# Antibody substitutions at a methionine-flanked lysine

A lysine between two methionines marked this site on the large subunit of bacterial 2-oxoglutarate carboxylase. The binder was an antibody Fv, with substitutions chosen by a script. All structures and effects on binding were computed predictions, not measurements.

Target sequence, possibly a single domain: MSEIIVAPMPGKVIKILVNVGDQVKEDDEIMILEAMKMENSIFCTATGPIQEIRIKEGDSVNTDQALFVLG

Starting design: VH: EVQLVQSGAEVKKPGASVKVSCKASGYTFTDYAMHWVRQAPGQGLEWIGGIIVIFGVPYYRRKFQGRVTMTADTSTSTVYMELSSLRSEDTAVYYCARHADYDDVPLYGLGYWGQGTLVTVSS VL: DVQVTQSPSSLSASVGDRVTITCRSSQSLLSFLGYQLLSWYLHKPGKAPQLLIYDASKRASGVPDRFSGSGSGTDFTLTISSLQPEDFATYYCLQGDPYRNTFGQGTKVEIK

Folding the sequences together gives this model.
Amino acid sequence: MSEIIVAPMPGKVIKILVNVGDQVKEDDEIMILEAMKMENSIFCTATGPIQEIRIKEGDSVNTDQALFVLG
Amino acid sequence: EVQLVQSGAEVKKPGASVKVSCKASGYTFTDYAMHWVRQAPGQGLEWIGGIIVIFGVPYYRRKFQGRVTMTADTSTSTVYMELSSLRSEDTAVYYCARHADYDDVPLYGLGYWGQGTLVTVSS
Amino acid sequence: DVQVTQSPSSLSASVGDRVTITCRSSQSLLSFLGYQLLSWYLHKPGKAPQLLIYDASKRASGVPDRFSGSGSGTDFTLTISSLQPEDFATYYCLQGDPYRNTFGQGTKVEIK
């Protein structure tokens, strides 16, 4: 069973801070999202290895859109 | 023109909860996040957390995670901060604050502040 | 968490003195959009804090020219070029992105 990390708000992906295969922990900073003219740090909500990254820098995302899959 | 008006002083016993309100006026409420900052007697300023009003997304300093809840009511343009399991060290003046809006750089600086709410926790 | 260390903790000065306060961050505060996520505040007892400097060096509306900010990355400085009677207060830096806000511990500027 995989864990899915979703976008907490709509915005534009500025920077992805992790790679597939990285071991991440809850509260690790994993992405920067531009929303409301601000850079919003997106923190990991689960612990495990990054299995998949479903977005690219420059993408627009919507609330609850899947961003990362953890193993 | 921008005004942040907070609820009145509170006196609480240890273990109780307090809910402080911050009513905003003079701007489009949903365009900005609202932050909460406190100062205990003889201490420096301490950031507690904030809420991204339009999305209802709160974010808290880790120290307060599990004890604080921030909510927004867009119909009354009011943000609330509730702090539970109160201790004597939670005695402080609590401020709400909003970012200043400088043309192309709205990311910076808490430019507008409420008048402060004294919360006293004593047995 | 980003850690922010402010120095000195207090200082004594006379009207007309030049005052310098520093703020150091454990991580670079340069944002990906090119802004320095560092601001400076003045705080007096019984009053709300007042924003002085944003984006490390930009003066907020209504703030006198004697206040200036400088620095980038991890090291930042607030300078008061000629201290006035109303400037005796406690000064704070704040590093601030939406999810990681930290005040420095403050610098109290007292009358010598």
């Amino acid at each position: 069973m995989s864990e899915i990390i979703v976008a907490p708000m709509p915005g534009k992906v500025i920077k992805i801070l992790v790679n597939v295969g990285d071991q991440v922990k809850e509260d690790d900073e994993i992405m920067i999202l531009e929303a409301m003219k601000m850079e919003n740090s997106i923190f990991c909500t689960a612990t495990g290895p990054i299995q998949e990254i479903r977005i690219k820098e420059g993408d627009s995302v919507n609330t609850d859109q899947a961003l990362f899959v953890l193993g | 023109e921008v005004q942040l008006v907070q609820s009145g002083a509170e006196v609480k016993k240890p273990g109780a909860s307090v809910k402080v309100s911050c009513k905003a006026s003079g701007y489009t409420f949903t365009d900005y996040a609202m932050h909460w900052v406190r100062q205990a007697p003889g201490q420096g300023l301490e950031w507690i957390g904030g809420i991204i009003v339009i999305f209802g997304v709160p974010y808290y300093r880790r120290k307060f995670q599990g004890r604080v809840t921030m909510t927004a009511d867009t119909s009354t343009s009011t943000v609330y901060m509730e702090l539970s399991s109160l201790r004597s060290e939670d005695t402080a003046v609590y401020y709400c604050a909003r970012h200043a809006d400088y043309d192309d750089v709205p990311l910076y600086g808490l430019g507008y502040w409420g008048q402060g709410t004294l919360v006293t926790v004593s047995s | 968490d980003v850690q922010v260390t402010q120095s000195p903790s207090s200082l004594s000065a006379s009207v007309g003195d030049r005052v310098t306060i520093t703020c150091r961050s454990s991580q670079s505060l340069l944002s990906f959009l090119g802004y320095q996520l560092l601001s400076w505040y003045l705080h007096k007892p019984g009053k709300a804090p007042q924003l002085l400097i944003y984006d490390a060096s930009k003066r907020a509306s209504g703030v006198p020219d004697r206040f200036s900010g400088s620095g980038s990355g991890t090291d930042f400085t607030l300078t008061i070029s000629s201290l006035q009677p109303e400037d005796f207060a406690t000064y704070y830096c704040l590093q601030g992105d939406p999810y990681r806000n930290t005040f420095g511990q403050g610098t109290k500027v007292e009358i010598k």

Numbering runs sequentially along each chain, and binder residues are labelled heavy or light. At the start, heavy CDR-H3 lay against that lysine, target Lys37, and its neighbour Met38, while CDR-H2 covered target Met9, Pro10 and Met36. Light CDR-L1 and CDR-L3 met the target strands around Glu39.

## Trial 1: light Y99T

Carrying light Y99T, the binder was predicted to bind better than the starting design, and the substitution was kept. In CDR-L3, tyrosine had rested on target Met9, Asn40, Ser41 and Phe43. Threonine stayed against Asn40 and hydrogen-bonded to the Ser41 backbone. Heavy Tyr59 took over target Met9 and Phe43, and heavy Val57 reached target Pro8, suggesting that the smaller residue made room for CDR-H2.

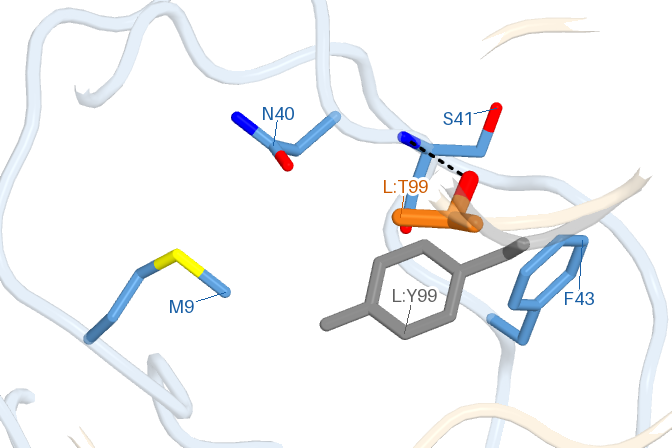
Light Y99T, with the old side chain gray, the new one orange, and target Met9, Asn40, Ser41 and Phe43 blue. These views use one predicted model apiece and draw its polar contacts as dashes; the description keeps to bonds found in a majority of the models.

## Trial 2: light P98T

The light P98T substitution boosted predicted affinity and was carried forward. Threonine preserved this CDR-L3 position's contact with target Met38 and added hydrogen bonds to target Asn40 and the Glu39 backbone. Its hydroxyl, which proline lacks, probably suited the polar groups along this strand.

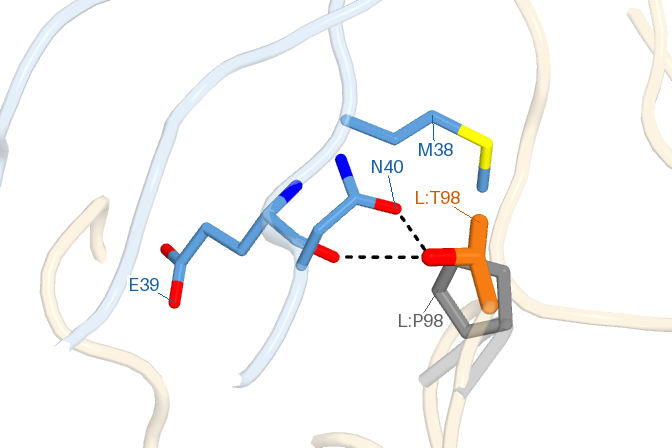
Light P98T beside target Met38, Glu39 and Asn40.

## Trial 3: light L33K

With light L33K, modelled binding was essentially unaffected, so leucine stayed. In CDR-L1, lysine kept the backbone hydrogen bond to target Glu39 and exchanged packing on target Ile14 for a salt bridge with Glu34. Gain and loss may have cancelled.

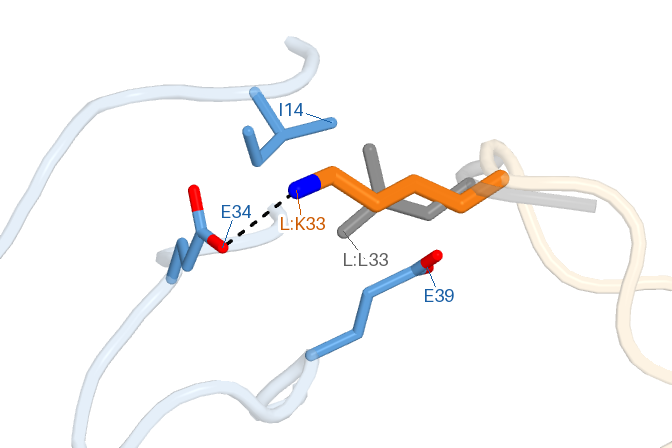
Light L33K beside target Ile14, Glu34 and Glu39.

## Trial 4: heavy H99F+Y108M, light F32D+L33I

Carrying heavy H99F+Y108M and light F32D+L33I, the binder was severely impaired in predicted binding and was discarded. The original heavy residues had covered target Met38, and the light pair had lined target Ile14, Lys15, Leu17, Ile32 and Glu39. The variant could not be placed reliably, so its contacts offered no explanation.

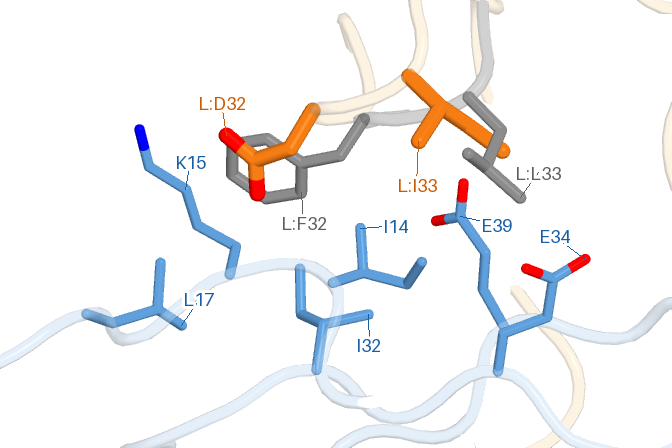
Light F32D+L33I with target Ile14, Lys15, Leu17, Ile32, Glu34 and Glu39.

## Trial 5: heavy P106I

The heavy P106I substitution compromised computed affinity and was not kept. In CDR-H3, proline had touched target Lys37 and Met38. Isoleucine held only Met38, and heavy Ile54 lost target Met36. With these neighbours, proline may have fitted the target loop more closely.

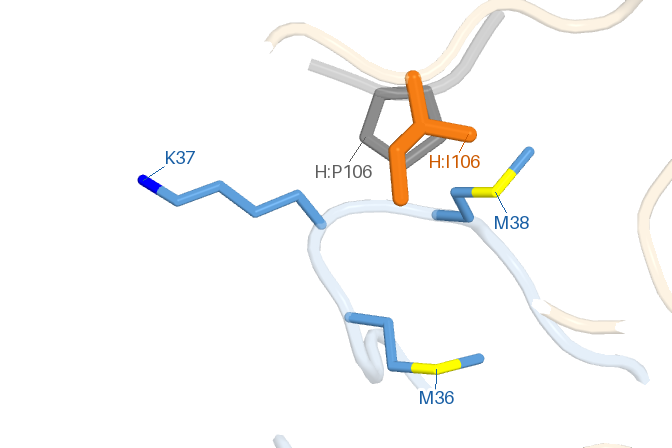
Heavy P106I beside target Met36, Lys37 and Met38.

## Trial 6: heavy Y108E

With heavy Y108E, predicted binding suffered, and tyrosine stayed. This CDR-H3 residue had lain against target Met38 and hydrogen-bonded to the Glu39 backbone, whereas glutamate found no lasting partner. Heavy Leu107 picked up target Met38, apparently without making up the loss.

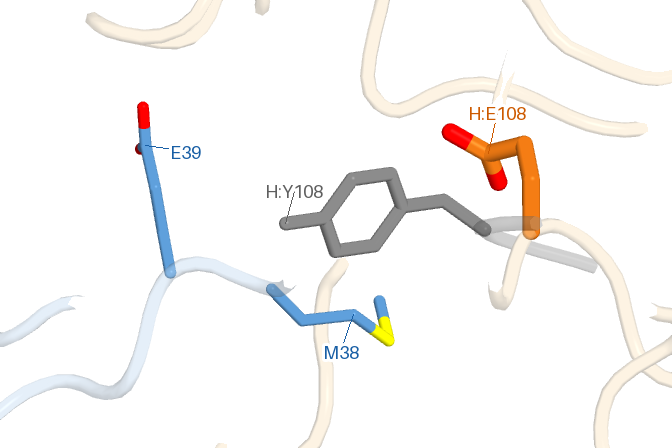
Heavy Y108E beside target Met38 and Glu39.

## Trial 7: light L33N+D97S+T99V

Carrying light L33N+D97S+T99V, the binder fell far below the best design so far in predicted binding and was dropped. Light Asn33 gained a hydrogen bond to target Glu39 but lost Ile14. Light Ser97 bonded to the target Glu39 backbone instead of Ser41, and light Val99, lacking a hydroxyl, only grazed the target. Losing the bonds to target Ser41 plausibly mattered, though no substitution was isolated.

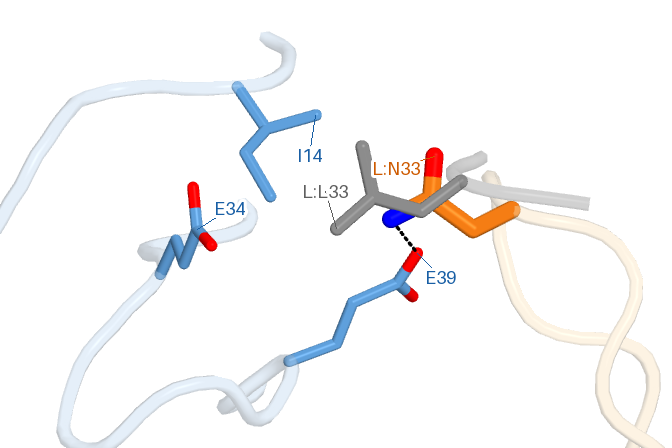
Light L33N beside target Ile14, Glu34 and Glu39.

## Trial 8: light Y35K

The light Y35K substitution left expected affinity about the same and was not adopted. The CDR-L1 tyrosine had only brushed target Glu39, and lysine made no persistent contact. A positive charge near this acid did not ensure a salt bridge.

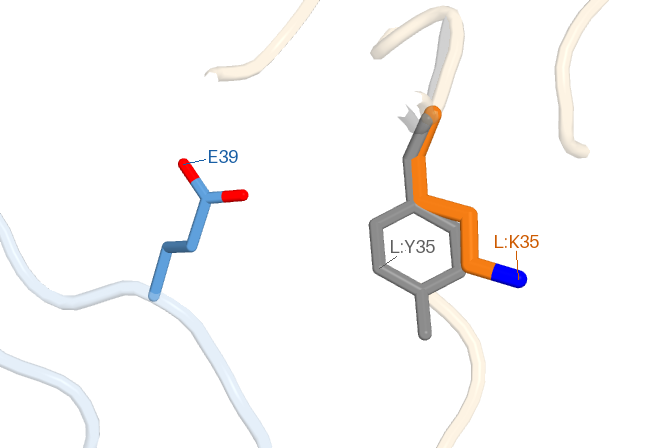
Light Y35K with target Glu39.

## Trial 9: heavy L107I

As for heavy L107I, modelled binding hardly changed, and leucine remained. Either isomer merely skimmed target Met38 from CDR-H3, so moving the side-chain branch probably had little to disturb.

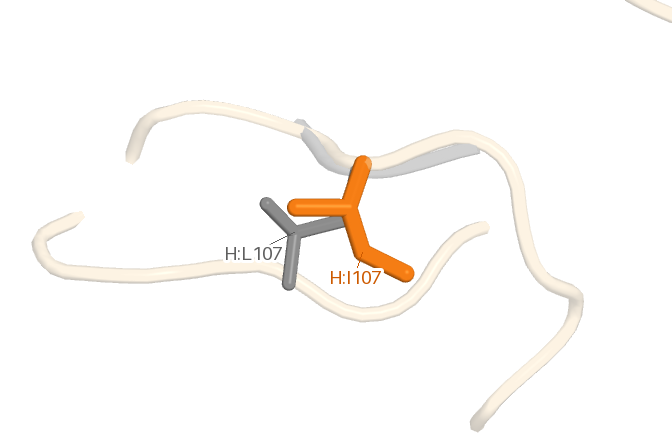
Heavy L107I, with no target residue near enough to draw.

## Trial 10: heavy V57T

Carrying heavy V57T, the binder was impaired in predicted binding and was set aside. In CDR-H2, threonine kept valine's packing on target Pro8 and added a hydrogen bond to its backbone. The contacts did not explain the decline, although stripping water from a hydroxyl can cost more than a new bond repays.

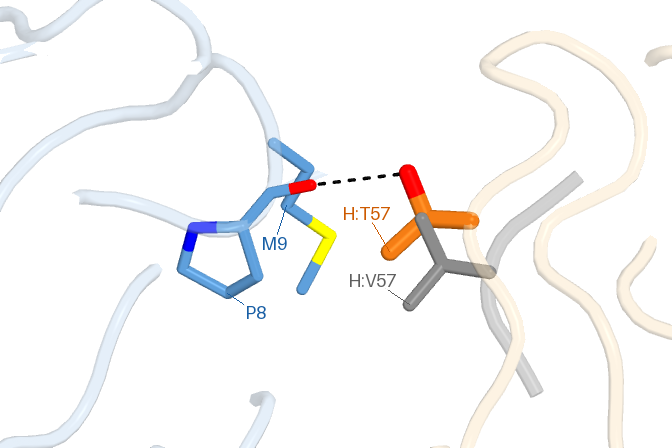
Heavy V57T beside target Pro8 and Met9.

## Trial 11: heavy H99P

The heavy H99P substitution sharply compromised computed affinity and was rejected. Histidine had rested on target Met38, while proline had no stable contact, and heavy Pro106 lost that methionine too. Proline's constrained backbone may have distorted the base of CDR-H3.

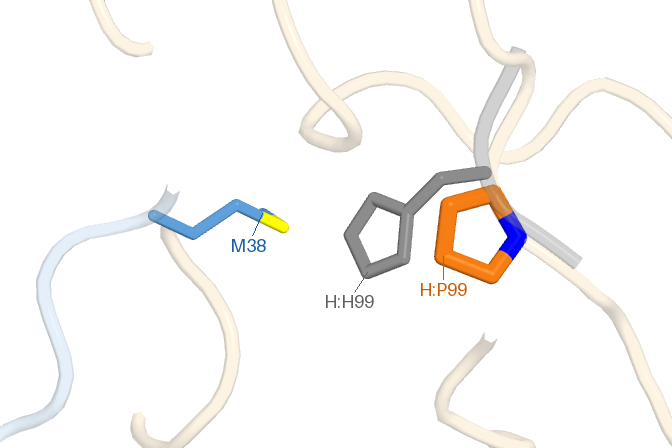
Heavy H99P with target Met38.

## Trial 12: light F32L

With light F32L, predicted binding suffered, so phenylalanine stayed. In CDR-L1, leucine retained target Lys15, Ile32 and the backbone hydrogen bond to Glu39, but touched Ile14 instead of Leu17. This modest exchange did not clearly account for the loss.

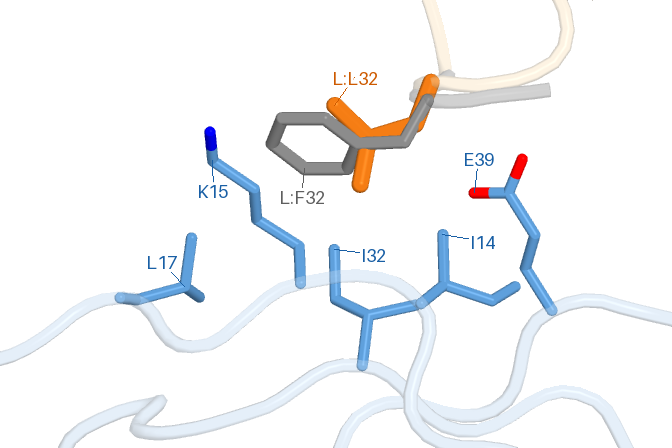
Light F32L among target Ile14, Lys15, Leu17, Ile32 and Glu39.

## Trial 13: light S31R+D97S+R100G

Carrying light S31R+D97S+R100G, the binder was greatly impaired in modelled binding and was discarded. Light Arg31 replaced serine's hydrogen bond to target Glu39 with salt bridges to Glu29 and Glu39. However, light Ser97 lost the bond to target Ser41, and light Gly100 gave up target Phe43. Those CDR-L3 losses may have outweighed the new charge pairs, but the effects were not separated.

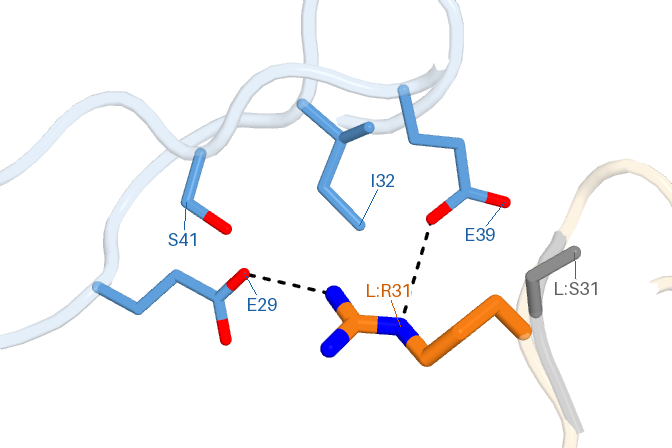
Light S31R with target Glu29, Ile32, Glu39 and Ser41.

## Trial 14: heavy F55Y+Y108E, light D97R

The combination of heavy F55Y+Y108E and light D97R boosted predicted affinity and became the best design so far. Heavy Tyr55 in CDR-H2 kept target Met9 and Pro10 and also reached Met36. Light Arg97 in CDR-L3 traded a hydrogen bond to target Ser41 for a salt bridge with Glu29.

Heavy Glu108 again lacked a steady partner. Elsewhere, CDR-H3 lost packing on target Lys37 and Met38, while heavy Asp101 gained a salt bridge to that lysine. Because heavy Y108E alone had been unfavourable, its companions presumably offset or altered its effect.

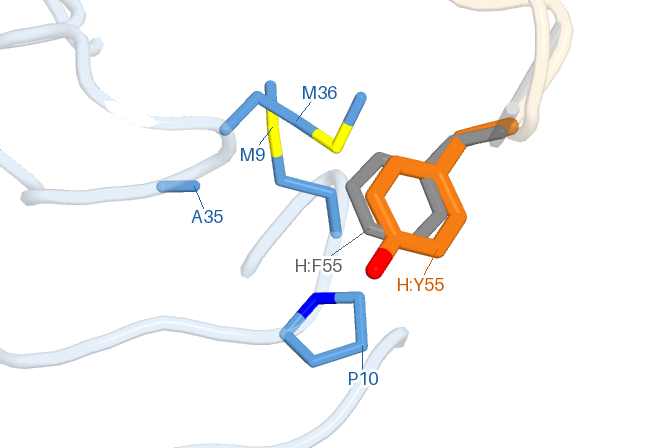
Heavy F55Y beside target Met9, Pro10, Ala35 and Met36.

## Trial 15: light R97N

As for light R97N, computed binding suffered, and arginine was retained. Asparagine touched target Glu39 and hydrogen-bonded to Ser41, but the Glu29 salt bridge disappeared, and heavy Ile54 and Tyr55 lost target Met36. This suggested that a long, positive side chain was useful here.

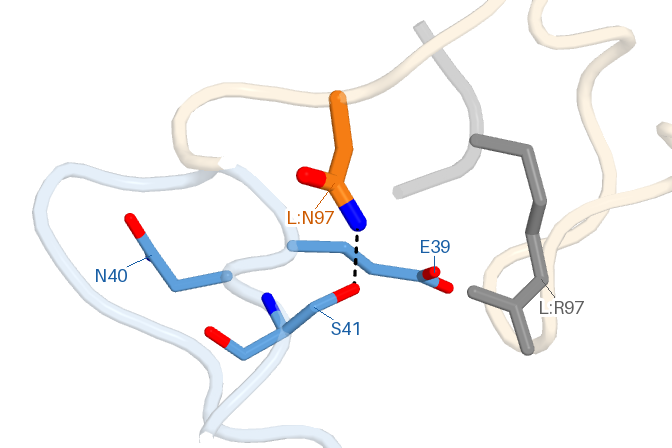
Light R97N with target Glu39, Asn40 and Ser41, the old binder superimposed on the new pose.

## Trial 16: heavy D31M+Y55I, light R97N+R100N

Carrying heavy D31M+Y55I and light R97N+R100N, the binder was predicted to bind far more weakly and was dropped. Heavy Asp31 in CDR-H1 had scarcely reached target Met36, but heavy Tyr55 had covered target Met9, Pro10 and Met36, and the light arginines had paired with target Glu29 and Asp27. No dependable arrangement emerged, so the new contacts were unknown. Only light R97N had been tried alone, with a smaller loss.

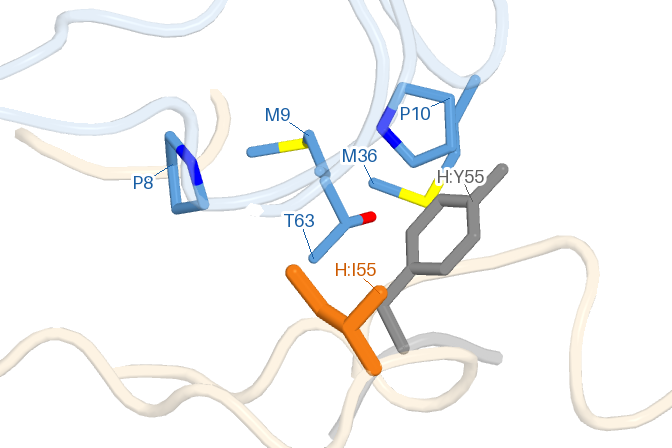
Heavy Y55I with target Pro8, Met9, Pro10, Met36 and Thr63.

## Trial 17: light Q36N

The light Q36N substitution spared predicted affinity, and the best design so far stood. Neither amide engaged the target steadily from this CDR-L1 position, consistent with the shortening making little difference.

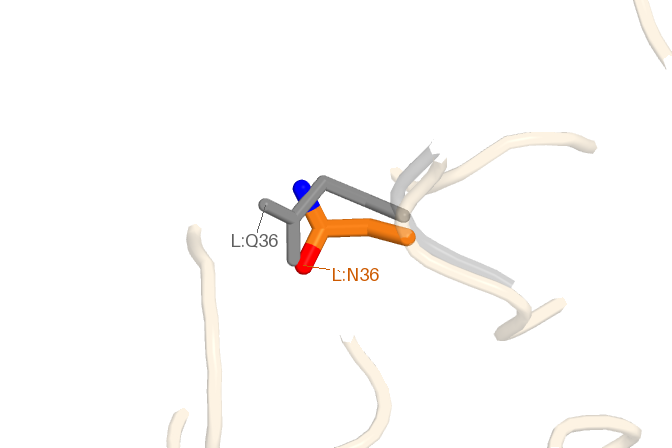
Light Q36N, with no target residue close enough to show.

## Trial 18: heavy V53P+P58T+P106I, light F32E

With heavy V53P+P58T+P106I and light F32E, predicted binding improved, and the set was kept. Heavy positions 53 and 58 in CDR-H2 had no lasting target contact before or after. Heavy Ile106 lay against target Glu39, whereas proline had by now only grazed Lys37. Light Glu32 kept target Lys15, Ile32 and the backbone hydrogen bond to Glu39, exchanging Leu17 for Ile14.

Heavy Asp103 also gained a backbone hydrogen bond to target Lys37, and heavy Ile52 reached target Met36. The loops may have settled differently, but no single substitution could be credited.

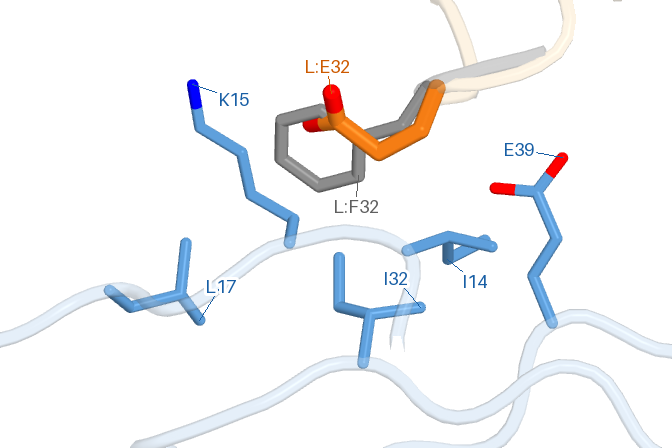
Light F32E among target Ile14, Lys15, Leu17, Ile32 and Glu39.

## The resulting design

Trial 18 gave the best design overall, with a confidently modelled interface and predicted binding far better than at the start. It carried heavy V53P+F55Y+P58T+P106I+Y108E and light F32E+D97R+P98T+Y99T.

Final sequence: VH: EVQLVQSGAEVKKPGASVKVSCKASGYTFTDYAMHWVRQAPGQGLEWIGGIIPIYGVTYYRRKFQGRVTMTADTSTSTVYMELSSLRSEDTAVYYCARHADYDDVILEGLGYWGQGTLVTVSS VL: DVQVTQSPSSLSASVGDRVTITCRSSQSLLSELGYQLLSWYLHKPGKAPQLLIYDASKRASGVPDRFSGSGSGTDFTLTISSLQPEDFATYYCLQGRTTRNTFGQGTKVEIK

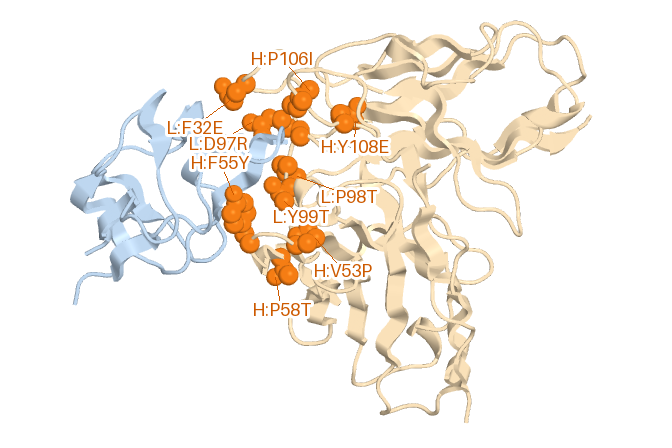
The whole final complex, with the target pale blue, the binder pale orange, and side chains that differ from the start as orange spheres.

## What this target wants from a binder

Along the target strand from Glu39 to Ser41, the predictions favoured small hydrogen-bonding side chains. Threonine at light 98 and at light 99 each helped as a single substitution, although only the latter remained among the final contacts. Light Ser31 and the backbones of light 32 and 33 held target Glu39.

Over target Pro8, Met9, Pro10, Met36 and Met38, they favoured nonpolar and aromatic cover from heavy Ile52, Ile54, Tyr55 and Val57. Complementary charges accompanied this packing: heavy Asp101 met target Lys37, and heavy Arg62 and light Arg100 met target Asp27. Arginine was preferred to asparagine at light 97, though its bridge to target Glu29 was not among the final contacts.

The predictions argued against proline at heavy 99, threonine at heavy 57, leucine at light 32, and combinations that stripped CDR-L3 of its hold on target Ser41 or Phe43. An added hydrogen bond or salt bridge was not enough to ensure a gain. Context also counted: heavy Y108E and P106I each weakened predicted binding alone, yet both belonged to favoured combinations.